Scientist: The target is a short-chain dehydrogenase/reductase (SDR) from Aspergillus subgenus Circumdati: MSFPYKHFLLIGATSGIGKAMADRLIESGAKVTAVGRRQDRLDEFVRQHGEDKASAMNFDISKTEQAPQFARDVFAKYPDIDCVQRQHNLTSQETFKLDEFLNEVHVDFTSLVALAHAFLPYLKAKTEPVGFIL

The starting design is a 90-residue minibinder: ERFRIEPNEEILRRLRRRFGEENILAVFSVRDEEGEPAAVILLYRDLDGTLIFILMRQPPGMSDEEVARDLEMMVDLQDEAVERVREARR

Co-folded model of the target and the binder:
């Protein structure tokens, strides 16, 4: 199977489904940089897969005002990242209530927009590093 | 640089047809100031109901059809991850 993306930034990747997705991406031939708050789990992730396939960065994604600096730090260290994925643990509940969903989506949407604005310039630059006009 | 973020209804409808309308919340196309594709944004609920945000680079010349296939692959991989966790917890 050909997987088109070479290096993932995966936020929420150190346990549960996020870790399983990180494992699956590496099995598909991608590199994964895991982002989370628990350094011990980040270290274990890198140890499990080796530094040629896995890396890690400690960051609290709830600090949306720090997202621009985080994006700079990420791309300074891992310039080949071409996809960013974030998992939000809002909806792990078995039952769904509309009011809770709408409220959670609204809050999460603001932080998602901040992430997009922080990361987009670096993603664009990868495709045309020399001839790109900003 | 300023990016233009606009809904992409064609990709949204395609993903909803395959994965269910209630699960695909939004698809946005991202274009640069010159109108060239730069990225796509997918917001969706995976098999476990978890909200997933994807910001994926769109190389110059990649069609919306190719982008949709890549997004479908991403959703499939995430659902496989969910199933692995469910199997491990049995």
């Amino acid at each position: 199977m050909s997987f088109p993306y070479k290096h993932f930034l995966l936020i929420g990747a150190t346990s549960g489904i996020g870790k399983a997705m990180a494992d699956r991406l590496i099995e598909s031939g991608a590199k994964v940089t895991a982002v989370g708050r628990r350094q011990d789990r980040l270290d274990e992730f890198v140890r499990q897969h080796g530094e040629d396939k896995a890396s890690a960065m400690n960051f609290d994604i709830s600090k949306t005002e720090q997202a621009p600096q985080f994006a700079r730090d990420v791309f300074a260290k891992y310039p080949d990242i071409d996809c960013v994925q974030r998992q939000h643990n809002l909806t792990s509940q078995e039952t769904f209530k509309l009011d809770e969903f709408l409220n959670e989506v609204h809050v999460d949407f603001t932080s998602l927009v901040a992430l997009a604005h922080a990361f987009l310039p670096y993603l664009k630059a990868k495709t045309e590093p020399v001839g790109f006009i900003l | 640089e300023r990016f233009r973020i606009e809904p992409n209804e064609e990709i949204l409808r395609r993903l909803r047809r395959r994965f269910g309308e209630e699960n695909i919340l939004a698809v946005f196309s991202v274009r640069d100031e010159e109108g060239e594709p730069a990225a796509v944004i997918l917001l969706y609920r995976d098999l476990d109901g978890t909200l997933i945000f994807i910001l994926m680079r769109q190389p110059p010349g990649m069609s919306d059809e190719e982008v949709a296939r890549d997004l479908e692959m991403m959703v499939d991989l995430q659902d496989e991850a969910v199933e692995r966790v469910r199997e491990a917890r049995r």

How does it sit?

Colleague: The binder's fourth strand pairs, through Leu51, Phe53, Leu55 and Arg57, with the target's backbone from Asp82 to His88. Its second helix lies along target Ile17, Met21 and Arg24, while binder Phe3 and Val30 cover target Leu120. All structures and outcomes here are computed predictions, with no binding measurements behind them.

Scientist: What does I52T+L55D+R57G do?

Colleague: Predicted affinity falls. The binder shifts, and its positions 55 and 57 pair with target Leu134 and Phe132 instead of Val84 and Asp82. Aspartate is probably a poor substitute for a leucine that touched target Leu120 and Leu123.

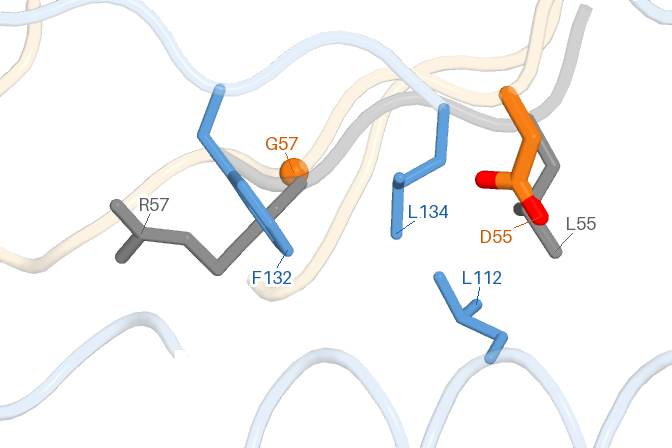
L55D and R57G near target Leu112, Phe132 and Leu134, with the old binder overlaid on the new pose, old side chains gray, new ones orange and target residues blue. Throughout, dashed lines are the polar contacts of just the one model drawn; a bond that most other predictions lack is treated as absent in the text.

Scientist: And L25W+F28E+L77A?

Colleague: It underperforms in silico. Binder Trp25 reaches target Phe96 and Phe101, and Glu28 makes no lasting contact. Binder Ala77 keeps leucine's partners, target Phe3, Met21 and Arg24, but presumably fills that space less well.

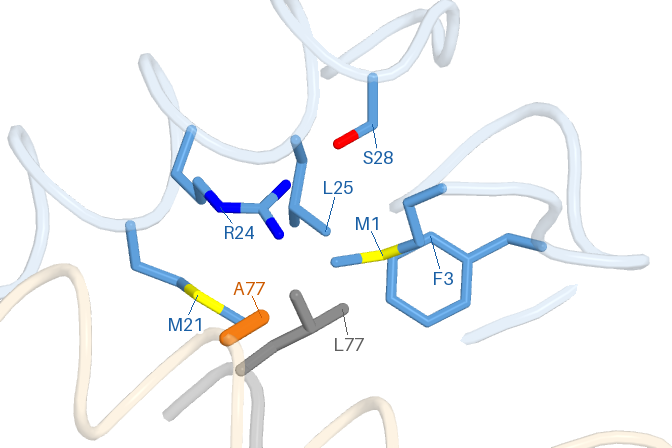
L77A beside target Phe3, Met21 and Arg24.

Scientist: How about L25R+D46Q?

Colleague: Predicted affinity falls. Binder Arg25 gains contact with target Phe96, while Gln46 only grazes the target. These contacts don't explain the loss.

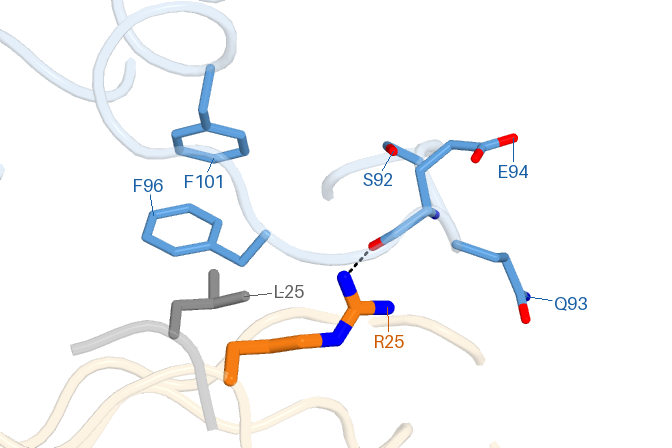
L25R near target Glu94, Phe96 and Phe101.

Scientist: Does F3Y+L43F+R57K change anything?

Colleague: The variant underperforms in silico. Binder Tyr3 and Lys57 keep their predecessors' contacts, and Phe43 adds target Phe101, Phe109 and Leu112. No culprit is evident, and extra contacts clearly guarantee nothing.

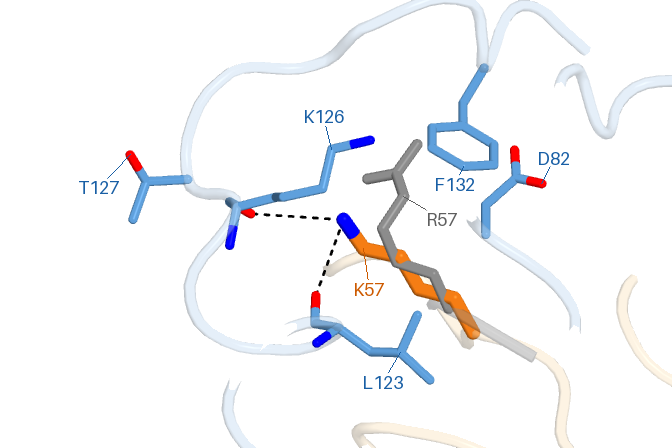
R57K near target Asp82 and Leu123.

Scientist: What about L43M+L55E+R84Q?

Colleague: Predicted affinity falls, and the pose moves. Binder Glu55 keeps its backbone bond to target Val84 but puts a charge among target Ala116, Leu120 and Leu123, which is probably costly. Binder Gln84 trades a salt bridge with target Glu27 for a hydrogen bond to target Arg24.

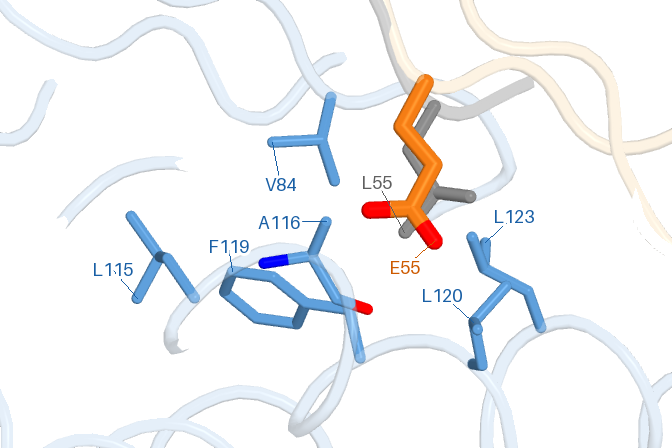
L55E among target Val84, Ala116, Leu120 and Leu123.

Scientist: And I5W+E36Q+R84E?

Colleague: Predicted affinity is essentially unchanged, so the starting design stays. Binder Trp5 settles against target Val113, Ala116 and Leu120. Binder Glu84 forms a salt bridge with target Arg24 instead of Glu27, perhaps an even exchange.

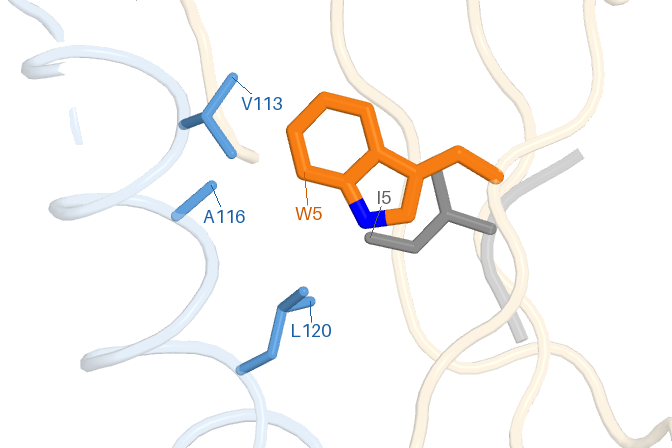
I5W beside target Val113, Ala116 and Leu120.

Scientist: What happens with D32E+F53H?

Colleague: Predicted affinity falls sharply. Binder Glu32 loses aspartate's salt bridge to target Lys124. Binder His53 still pairs with target Arg86, but offers a more polar ring to target Leu112. Either change could be responsible.

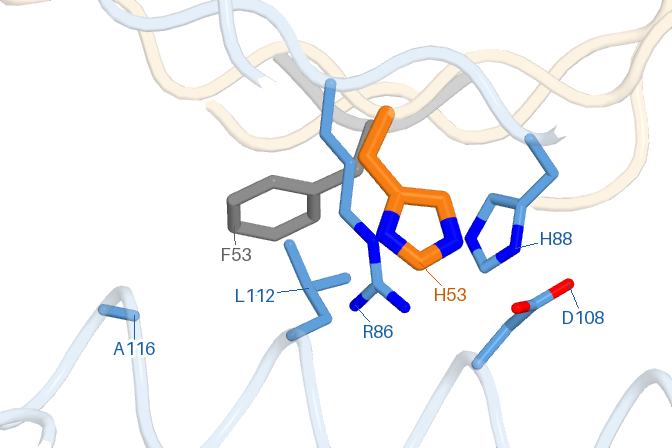
F53H near target Arg86, His88, Asp108 and Leu112.

Scientist: How does G49A+I54N fare?

Colleague: It outperforms the start in silico and becomes the best design so far, so later variants carry both mutations. Binder Asn54 hydrogen-bonds to target Gln85, which isoleucine merely touched. That polar match may help, though Ala49 could contribute without contacting the target.

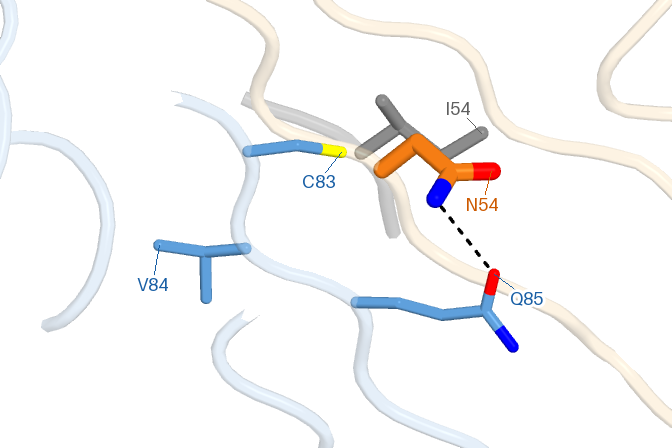
I54N beside target Val84 and Gln85.

Scientist: What does E1S+M73E do to that design?

Colleague: Predicted affinity holds about level, and neither mutation is kept. Binder Ser1 gives up a salt bridge to target Lys124, suggesting that link is dispensable. Binder Glu73 touches target Phe3, as methionine did.

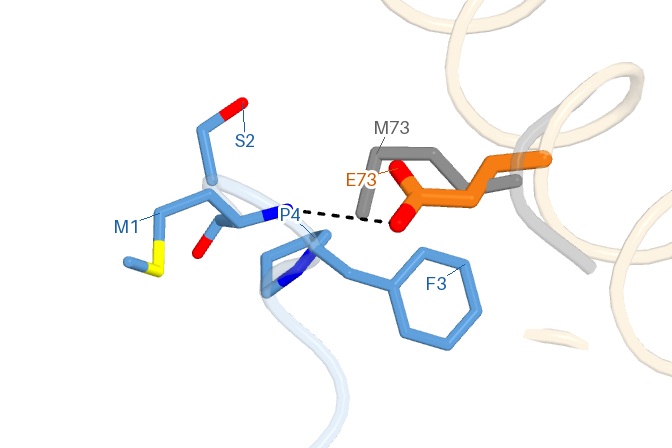
M73E near target Phe3 and Pro4.

Scientist: And L77E+E80R?

Colleague: This pair underperforms in silico. Binder Glu77 gains a salt bridge to target Arg24 but brings charge against target Phe3 and Met21. Binder Arg80 replaces its own bridge to Arg24 with likely repulsion.

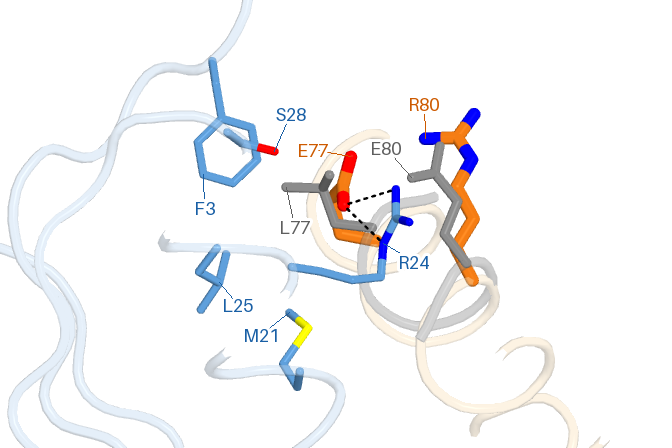
L77E and E80R near target Phe3, Met21 and Arg24.

Scientist: What about L55I+R57F?

Colleague: Predicted affinity falls. The binder moves, again pairing these positions with target Leu134 and Phe132, and binder Phe3 leaves target Leu120 and Pro121. Hydrophobic side chains alone apparently don't preserve the original pairing.

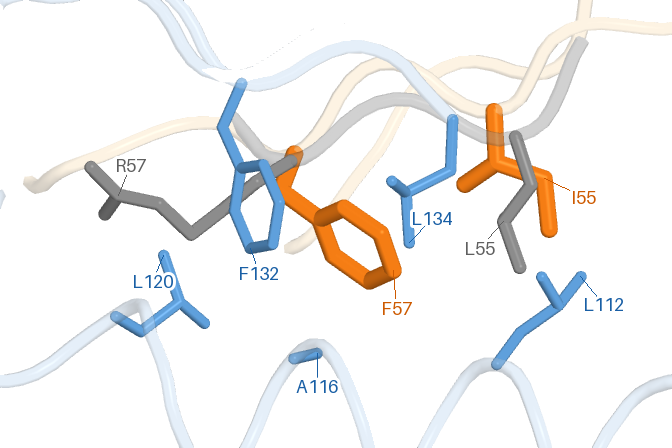
L55I and R57F near target Leu112, Phe132 and Leu134, with the old binder overlaid.

Scientist: How does M56G+R84D do?

Colleague: It underperforms heavily in silico, and the model cannot place the binder reliably. Glycine removes the side chain that met target Tyr5 and Cys83 and may loosen the strand, but binder Asp84 could share the blame.

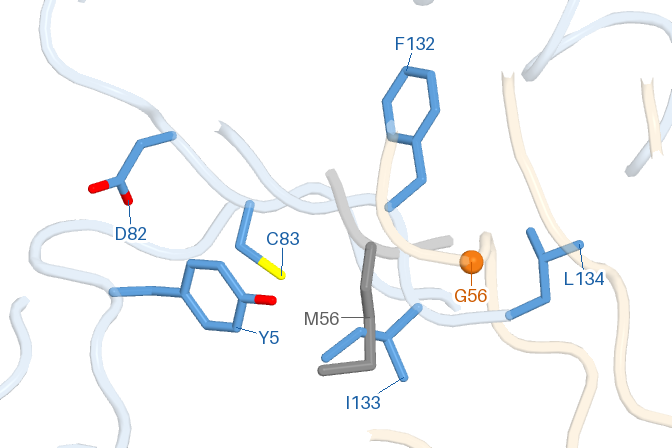
M56G near target Tyr5, Asp82 and Cys83.

Scientist: And A26M+D70W+M73W?

Colleague: Predicted affinity stays much the same, so these are not adopted. Binder Trp70 adds target Phe3 and Trp73 adds target Leu25, but binder Met74 loses target Phe3. Gains and losses may cancel.

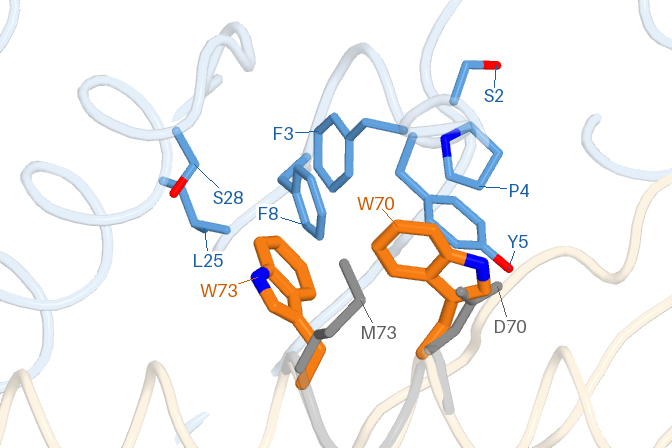
D70W and M73W near target Phe3, Pro4, Tyr5 and Leu25.

Scientist: What comes of F3D+L43Q+R84V?

Colleague: A steep fall in predicted affinity. Binder Asp3 abandons target Leu120 and Pro121, Gln43 makes no lasting contact, and Val84 cannot bridge to target Glu27. Lost hydrophobic cover is a plausible cause, though not an isolated one.

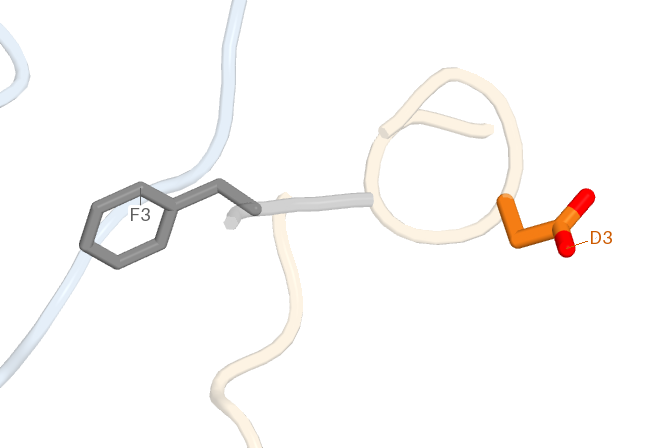
F3D with the old binder overlaid and no target residue near enough to draw.

Scientist: How about R45E+V85I?

Colleague: It underperforms in silico. Binder Glu45 only brushes target Phe96, where arginine rested against the ring. Binder Ile85 extends from target Ile17 to Gly16 and Ala20, which may be too little compensation, or crowding.

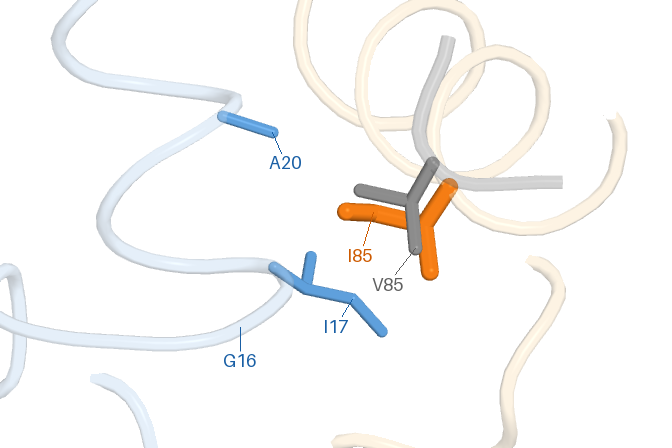
V85I beside target Gly16, Ile17 and Ala20.

Scientist: And L51V+A81D?

Colleague: Predicted affinity falls a long way. The shorter binder Val51 keeps its backbone bond but no longer nestles against target His88 and Leu90. Binder Asp81 bridges to target Arg24, yet probably pays for placing charge where alanine fitted against target Ala20 and Met21.

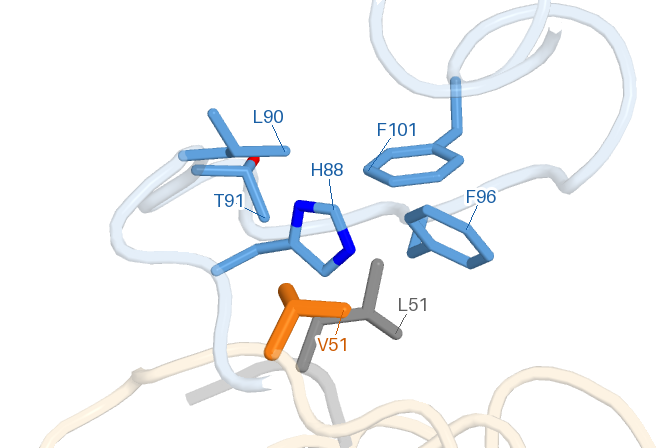
L51V near target His88, Leu90 and Phe101.

Scientist: What does P59Q+D70Y+Q78R do?

Colleague: Predicted affinity rises, making this the best design so far. Binder Tyr70 adds target Met1 and Phe3 to Pro4 and Tyr5. Binder Arg78 keeps glutamine's contacts, adding target Ile17 and a hydrogen bond to target Gln87. Gln59 has no lasting contact. Since tryptophan at 70 came with no gain, the arginine may matter, but the credit can't be divided.

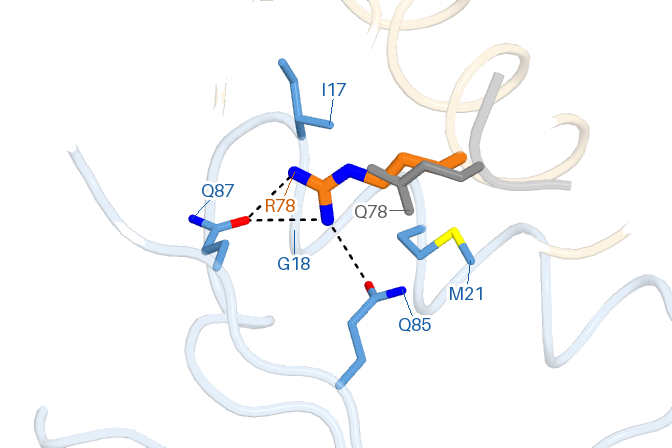
Q78R among target Ile17, Met21, Gln85 and Gln87.

Scientist: Which design is best overall?

Colleague: That one, carrying G49A+I54N+P59Q+D70Y+Q78R. It far outperforms the start in silico, with a confidently modelled interface.

Its sequence is: ERFRIEPNEEILRRLRRRFGEENILAVFSVRDEEGEPAAVILLYRDLDATLIFNLMRQQPGMSDEEVARYLEMMVDLRDEAVERVREARR

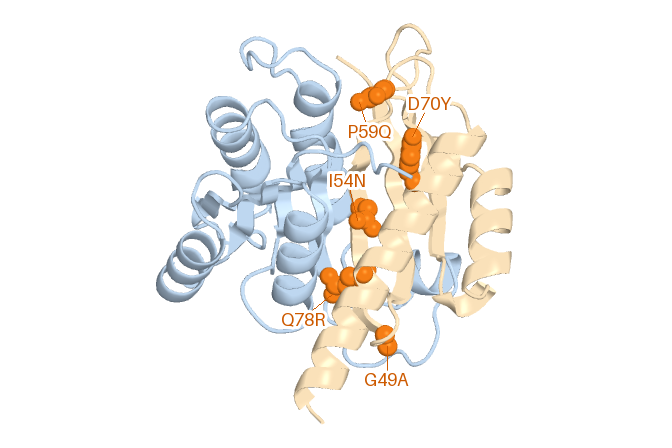
The final complex, with the target pale blue, the binder pale orange and side chains that differ from the start as orange spheres.

Scientist: So what does this target want from a binder?

Colleague: Mutations always came in groups, so each preference is an inference. The predictions favor a strand paired with target Asp82 to His88, bearing binder Leu51, Phe53, Leu55 and Met56 for hydrophobic contact, with Arg57 at its end. Target Gln85 and Gln87 appear to suit hydrogen-bonding partners such as binder Asn54 and Arg78.

Along the binder's helix, they favor Tyr70 over the target's N-terminus, nonpolar Leu77 and small Ala81 against target Met21, and Glu80 facing target Arg24. Elsewhere they favor binder Phe3 over target Leu120, Asp32 by target Lys124 and Arg45 against target Phe96.

They disfavor acidic residues at binder positions 3, 55, 77 and 81, glycine at 56 or 57, and changes that disturb the strand pairing. Added bulk or a new salt bridge does not by itself raise predicted affinity.